The target is a pectinesterase inhibitor domain-containing protein from Myroides.

Target sequence: MRLLTIFFLCISISALADQNKKPCNKAYENLDIALLNFDKAYNTDHSRDLRNFTRKAKNALLKAMNALEDCGCQDALSAALDGAIETKKVMKATNFEDALYYLSVSRGYTEEAMSYLTDCILEFEIRYEAKVFDTIAPVKKVLLAPDIIEEKPPNPQ

Starting minibinder: MTFAARRLTREERRQLFRARSVLRHLAAMGGREPTEVEKEAARETVRFLYRLAGLPPPESPEALLRKAFALARDPEFDRILEELLRESA

Co-folded model of the target and the binder:
Amino acid sequence: MRLLTIFFLCISISALADQNKKPCNKAYENLDIALLNFDKAYNTDHSRDLRNFTRKAKNALLKAMNALEDCGCQDALSAALDGAIETKKVMKATNFEDALYYLSVSRGYTEEAMSYLTDCILEFEIRYEAKVFDTIAPVKKVLLAPDIIEEKPPNPQ
Amino acid sequence: MTFAARRLTREERRQLFRARSVLRHLAAMGGREPTEVEKEAARETVRFLYRLAGLPPPESPEALLRKAFALARDPEFDRILEELLRESA
Repeated sequence: MRLLTIFFLCISISALADQNKKPCNKAYENLDIALLNFDKAYNTDHSRDLRNFTRKAKNALLKAMNALEDCGCQDALSAALDGAIETKKVMKATNFEDALYYLSVSRGYTEEAMSYLTDCILEFEIRYEAKVFDTIAPVKKVLLAPDIIEEKPPNPQ
Repeated sequence: MTFAARRLTREERRQLFRARSVLRHLAAMGGREPTEVEKEAARETVRFLYRLAGLPPPESPEALLRKAFALARDPEFDRILEELLRESA
């Protein structure tokens, strides 16, 4: 009885942590499936296949959102929602090139959701000793660098 | 003047993911002419990247578009963006 009481209390605390971790892992799996299907959609040359893979990606995003609600990862949930909403623009695009563009945006939201989910899973281990300074500096270096090809823009159409 | 290191805000990180998606899309277009939606996305991406770096963006729409394709076609820049987006993983 005494061991069961202590064990029950420890299980209760661990169950809460495990409960959040299980939904977060399920969300990760479904975001991965969404990314795979977005990549398949992007690499097709047929509108039927594009729509079919986009629908599969959207369905995976919806499953991920359900798991993200349970996981409690609000930023990942918001990004996954934006990804799902953006798929409507893919389906309604007036030409194939715009559909591919909207697919790339949908995929970007899904990658953002994955990044937030990773942060959420690792929240106890996350270091905000950011490499932000180092990583932004390379972006600035590229933007400032002279590029022989970039010196004369082509005439706009 | 150099700006000091700073953390990306949530909004900046969100827009950086979108910027990488746009640039990867532009790179995948091959040689075809961009649509008006693609041109506007390209210009806004470059404006964002310059603003992120604390630099004034190129003034003309033509220069913005030209820069967008130059960045899209630069594999090293894609790697830099990917590393930046991995910062907290």

All structures and effects on binding described here are computed predictions rather than measurements.

## Mutant 1: Arg14Asn and Arg18Leu

Both arginines lie in helix 1 of the starting binder, the first parent, which has no reliably modelled position on the target. The double mutant is predicted to bind more loosely. Its placement is also uncertain, so contacts cannot explain the loss.

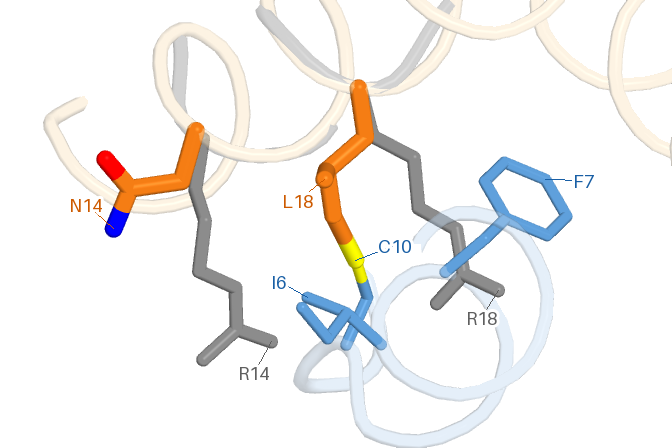
Arg14Asn and Arg18Leu near target Ile6, Phe7 and Cys10, with the parent overlaid on the mutant's pose (old side chains gray, new orange, target blue). In every panel, a dashed line is a polar contact in that particular model; the discussion ignores those that don't recur across predictions.

## Mutant 2: Thr35Met

Binder Thr35 sits in a loop, with no assignable partner. Thr35Met leaves a weaker predicted binder, again without a dependable structure to show why.

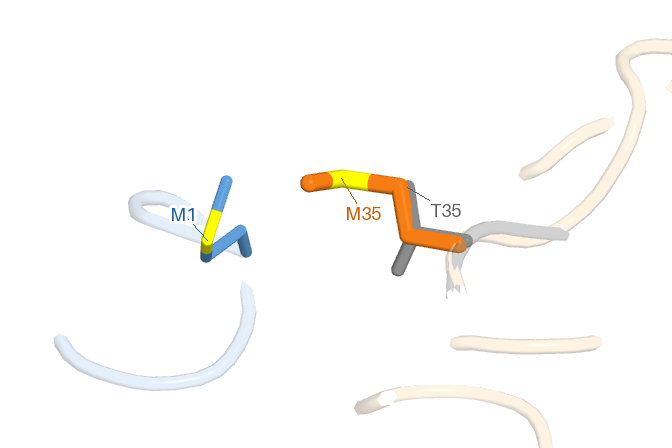
Thr35Met near target Met1, with the parent overlaid on the mutant's pose.

## Mutant 3: Ala53Trp and Glu62Leu

Ala53 and Glu62 belong to binder helices 2 and 3, and their contacts are unknown. If both are replaced, binding is expected to suffer. The docking remains too uncertain to interpret.

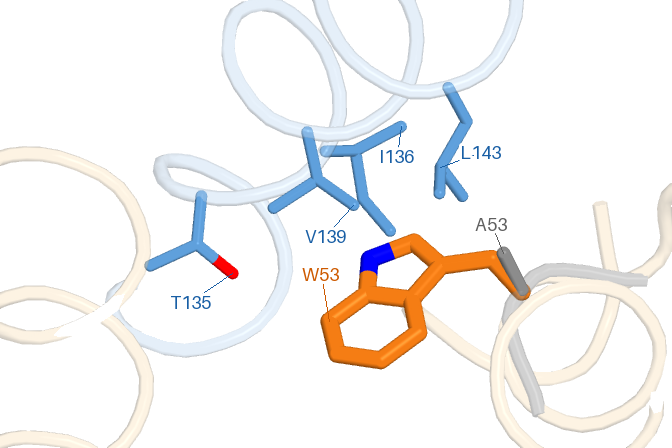
Ala53Trp near target Thr135, Ile136, Val139 and Leu143, with the parent overlaid on the mutant's pose.

## Mutant 4: Leu55Glu

Leu55 occupies a binder loop and has no established contacts. The mutant is predicted to bind far more tightly and becomes the parent. Glu55 rests against target Lys140 and Leu144 and forms a salt bridge with the lysine. This pairing may help settle the binder in place, though it need not be the only way.

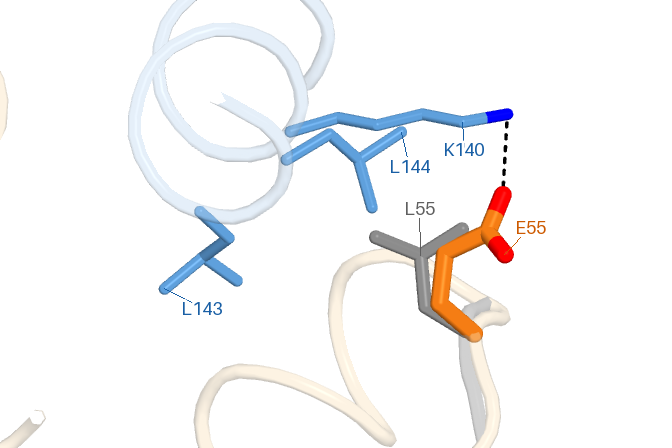
Leu55Glu with target Lys140, Leu143 and Leu144.

## Mutant 5: Arg10Asn

In binder helix 1, Arg10 lies against target Asp75 in a salt bridge. Arg10Asn weakens predicted binding. Asn10 only grazes target Asp75 and Tyr116, while binder Arg18 switches its hydrogen bond from target Tyr101 to Tyr109. Asparagine probably lacks the reach and charge that suit this acidic site.

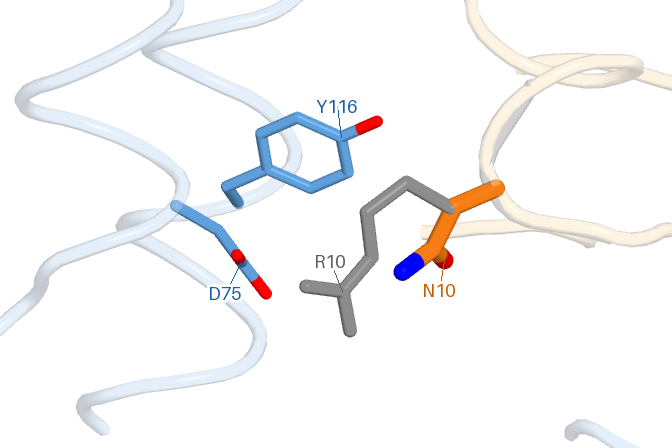
Arg10Asn with target Asp75 and Tyr116.

## Mutant 6: Arg18His

Binder Arg18 donates a hydrogen bond to target Tyr101. If histidine is introduced, predicted binding hardly changes, and the parent is retained. His18 leans on target Val105 instead, perhaps offsetting the lost bond.

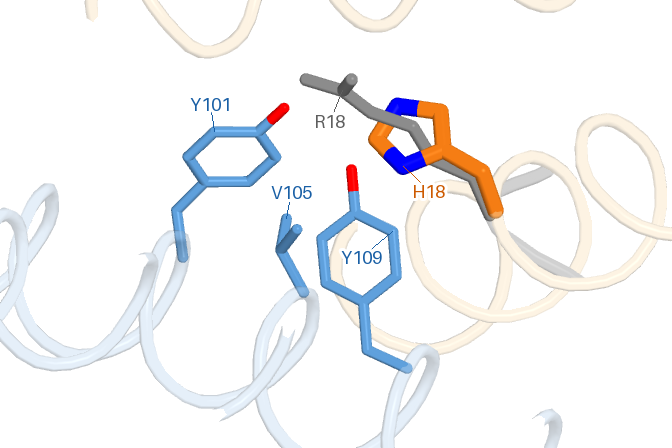
Arg18His with target Tyr101, Val105 and Tyr109.

## Mutant 7: Thr2Tyr and Arg18Met

Thr2, in the binder's N-terminal loop, has no lasting target contact, whereas Arg18 bonds to target Tyr101. This mutant is modelled as a much looser binder. Tyr2 finds no steady partner, and Met18 lies against target Gly108 and Tyr109. Losing a polar group at position 18 may be costly, but the two effects cannot be separated.

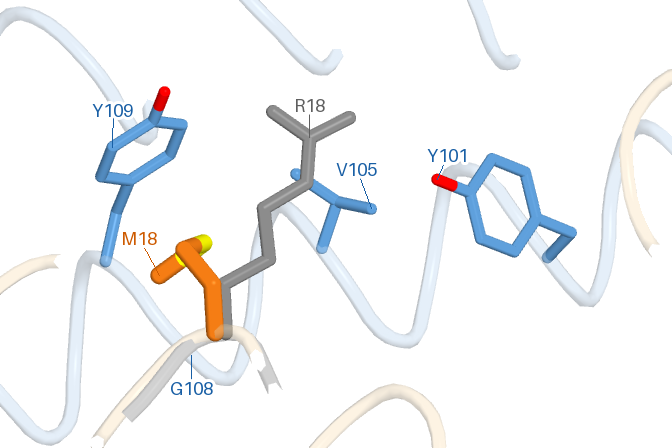
Arg18Met with target Tyr101, Val105, Gly108 and Tyr109.

## Mutant 8: Arg20Pro

Arg20, within binder helix 1, forms a salt bridge with target Glu111. Arg20Pro leaves a far weaker predicted binder. The bridge disappears, as does the packing of binder Arg10 against target Asp75, and binder Ser21 takes over from His25 against target Ser104. Proline lacks the backbone amide hydrogen a helix needs, so distortion probably matters more than the lost charge.

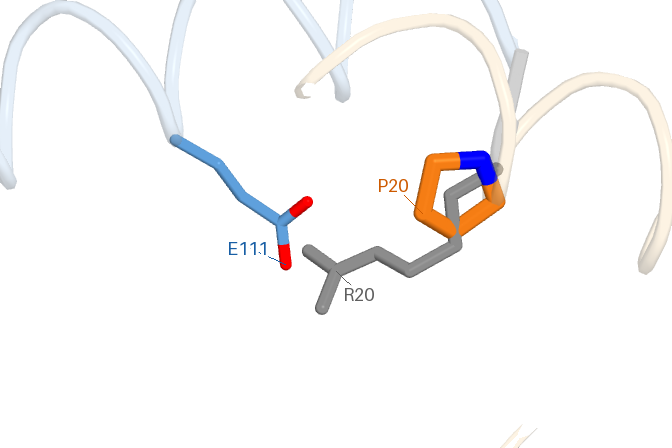
Arg20Pro with target Glu111.

## Mutant 9: Thr35Ser

Binder Thr35 is hydrogen-bonded to target Asp98. If serine takes its place, the prediction is impaired binding. The bond survives, and binder Ser21 gains contact with target Ser104, so the contacts do not explain the loss. Threonine's branched side chain may help shape the loop.

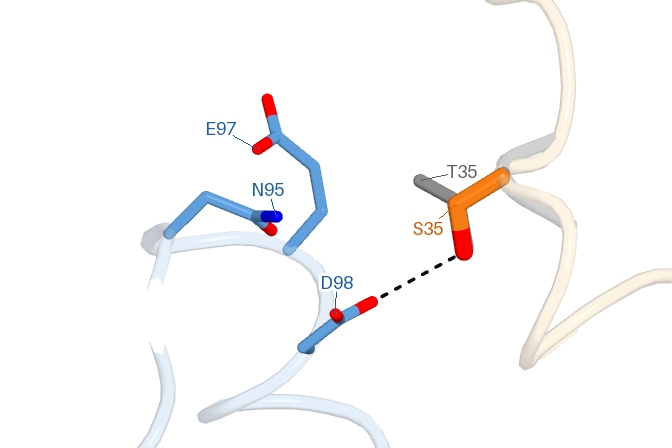
Thr35Ser with target Asn95, Glu97 and Asp98.

## Mutant 10: Thr2Glu and Glu87Arg

Binder Thr2 has no persistent partner, and Glu87, in helix 4, just brushes target Thr135. The double mutant is predicted to bind more tightly and becomes the parent. Glu2 remains unengaged, while Arg87 lightly touches target Val132, Phe133 and Thr135. Such faint contacts explain little, and neither replacement can be credited alone.

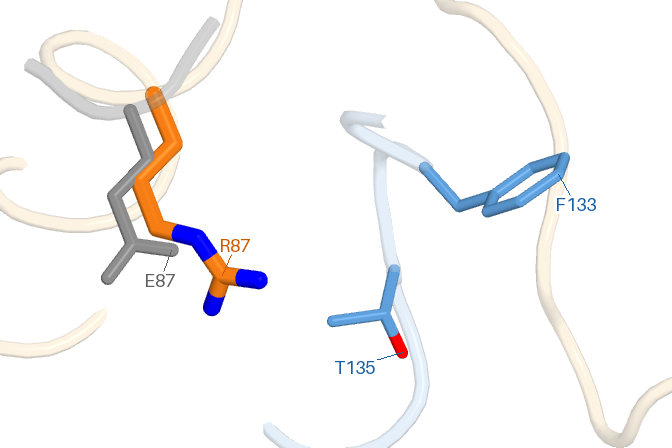
Glu87Arg with target Phe133 and Thr135.

## Mutant 11: Ala41Gly

Ala41, in binder helix 2, presses against target Tyr101. Ala41Gly gives a much stronger predicted binder and is carried forward. Gly41 scarcely meets the tyrosine, but binder Val22 now contacts it, and binder Arg14 and Arg87 settle against target Tyr109 and Thr135, respectively. Although glycine usually destabilizes helices, removing the methyl group may let the surfaces fit more closely.

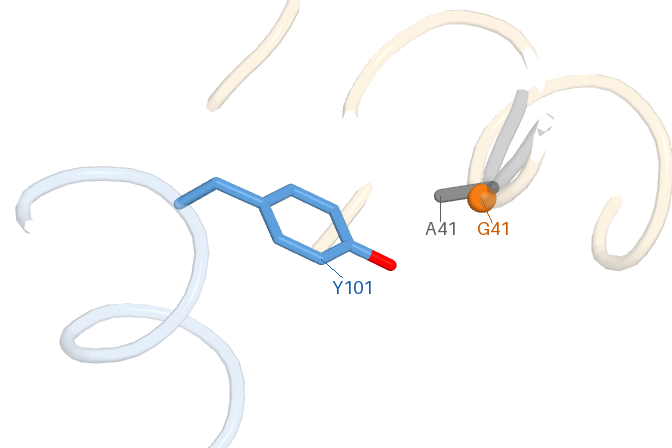
Ala41Gly with target Tyr101.

## Mutant 12: Arg10Asn and Gly41Trp

Binder Arg10 pairs with target Asp75 and hydrogen-bonds to target Ser78, while Gly41 skims target Tyr101. If both are replaced, predicted binding falls sharply, and the binder can no longer be placed reliably. Arg10Asn is already unfavorable alone, and the bulky tryptophan may add crowding at the tyrosine.

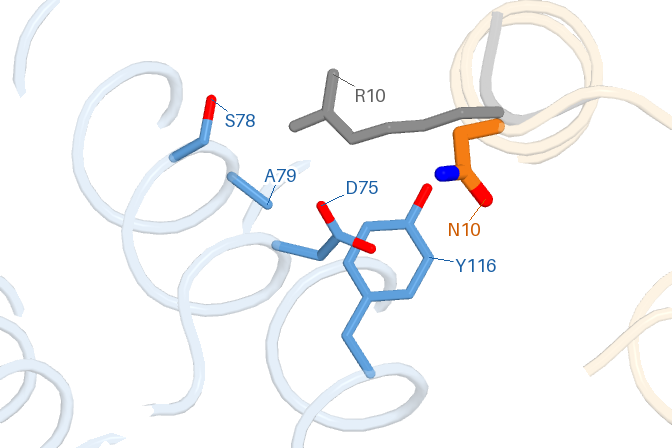
Arg10Asn with target Asp75, Ser78, Ala79 and Tyr116, with the mutant overlaid on the parent's pose.

## Mutant 13: Phe3Ala

Phe3, in the binder's N-terminal loop, makes marginal contact with target Asp134. The mutant is expected to bind about as tightly as the parent, which is kept. Ala3 has no steady contact, suggesting that the ring contributes little.

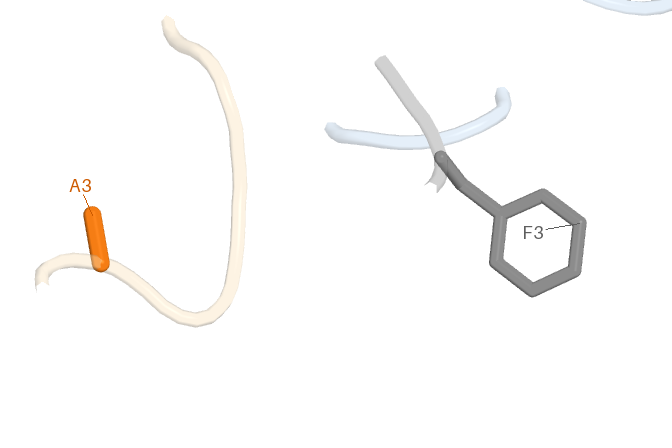
Phe3Ala, with the parent overlaid on the mutant's pose and no target residue near enough to draw.

## Mutant 14: Arg20Asn and Glu55Trp

Binder Arg20 and Glu55 form salt bridges with target Glu111 and Lys140, respectively. Replacing both leaves predicted binding about equal, and the parent stands.

Asn20 hardly reaches Glu111, but binder Arg24 takes up that bridge, while also approaching the like-charged target Arg107. Trp55 covers target Lys140, Leu143 and Leu144. Meanwhile, binder Tyr50 and Leu71 lose interactions with target Leu143, and binder Thr35 loses its packing against target Asp98. The substitute bridge and tryptophan's broad surface plausibly balance these losses.

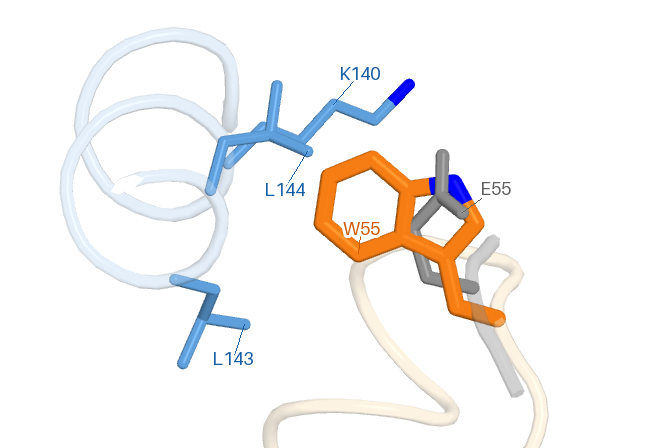
Glu55Trp with target Lys140, Leu143 and Leu144.

## Mutant 15: Arg18Gln and Thr35Asn

Binder Arg18 hydrogen-bonds to target Tyr101, and Thr35 both bonds to and nestles against target Asp98. If the two amides are introduced, binding is predicted to weaken.

Gln18 contacts target Val105 and Gly108, bonding to the valine's backbone, and Asn35 keeps only the hydrogen bond. Binder Arg10 and Ser21 gain bonds to target Tyr116 and Arg107, while binder Arg87 loses its packing against target Thr135. Lost packing may outweigh the added bonds, though either replacement could be responsible.

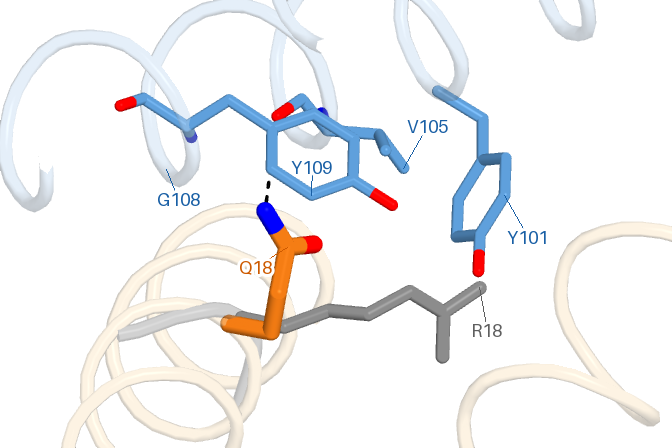
Arg18Gln with target Tyr101, Val105, Gly108 and Tyr109.

## Mutant 16: His25Met

His25, in binder helix 1, fits among target Tyr42, Leu100, Tyr101 and Ser104 and hydrogen-bonds to Tyr42. The mutant is computed to bind far more loosely. Met25 loses Leu100 and bonds to Tyr42 only through its backbone. Among other shifts, binder Glu38 moves from target Tyr101 to Glu97. A flexible thioether seems a poor substitute for the flat, polar ring.

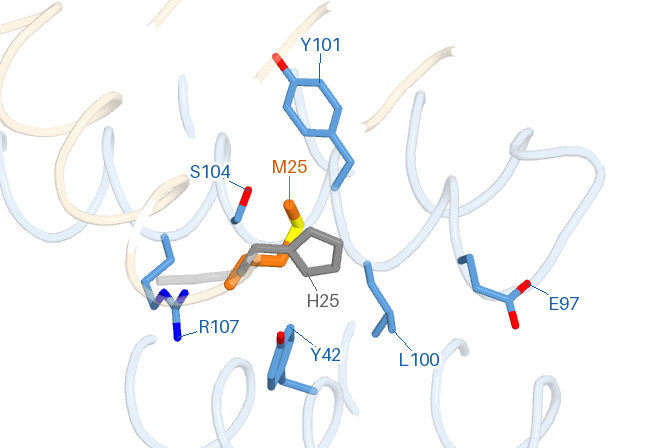
His25Met with target Tyr42, Glu97, Leu100, Tyr101, Ser104 and Arg107.

## Mutant 17: Val37Ala

Val37, in binder helix 2, contacts target Asp98, Tyr101 and Tyr102. Val37Ala leaves a weaker predicted binder. Ala37 reaches only Tyr101 and probably buries less of this aromatic patch.

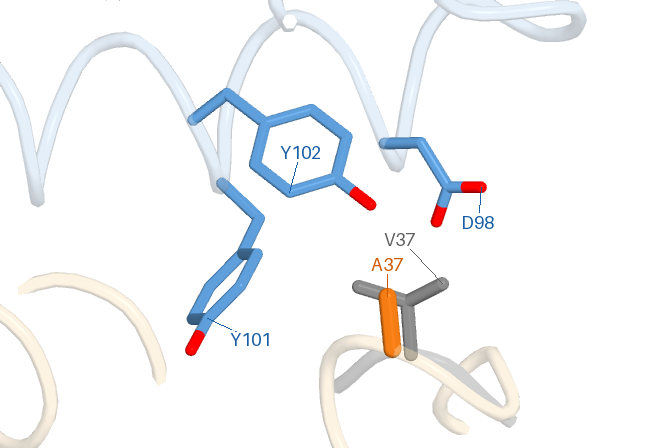
Val37Ala with target Asp98, Tyr101 and Tyr102.

## What the predictions favor

The best design carries Thr2Glu, Ala41Gly, Leu55Glu and Glu87Arg. Its interface is confidently modelled, and it is predicted to bind far better than the starting minibinder.

Final sequence: MEFAARRLTREERRQLFRARSVLRHLAAMGGREPTEVEKEGARETVRFLYRLAGEPPPESPEALLRKAFALARDPEFDRILEELLRRSA

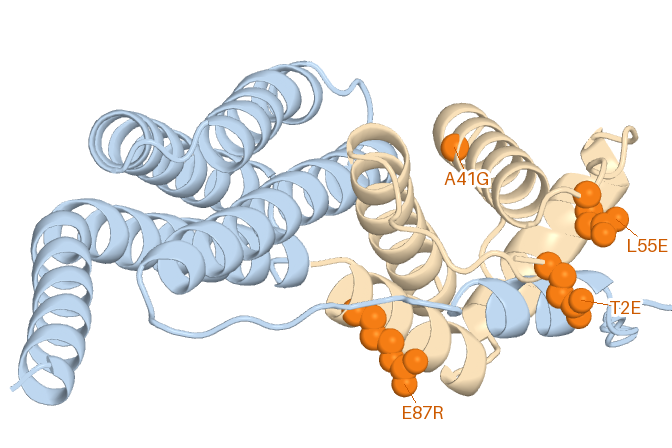
The final complex, with the target pale blue, the binder pale orange and side chains that differ from the start as orange spheres.

The predictions favor a basic helix 1 facing the target's acidic residues. Binder Arg10, Arg13, Arg14 and Arg20 pair with target Asp75, Asp119, Asp82 and Glu111, respectively, and the case for a long, positive side chain is clearest at position 10. Around target Tyr101 and Asp98, close fit appears to matter most: the binder does best with histidine at 25, threonine at 35, valine at 37 and glycine at 41, while position 18 accepts arginine or histidine.

Near target Lys140, binder position 55 favors glutamate over leucine, with tryptophan tolerated alongside Arg20Asn. Binder Leu49, Tyr50, Leu71, Phe77 and Ile80 supply hydrophobic cover for the target helix from Pro138 to Leu143, although they are untested by replacement.

The predictions argue against proline within helix 1, methionine at 25, and smaller side chains at 10, 35 or 37. Less certainly, because the evidence comes from double mutants, they also disfavor nonpolar residues at 18 and bulk at 41.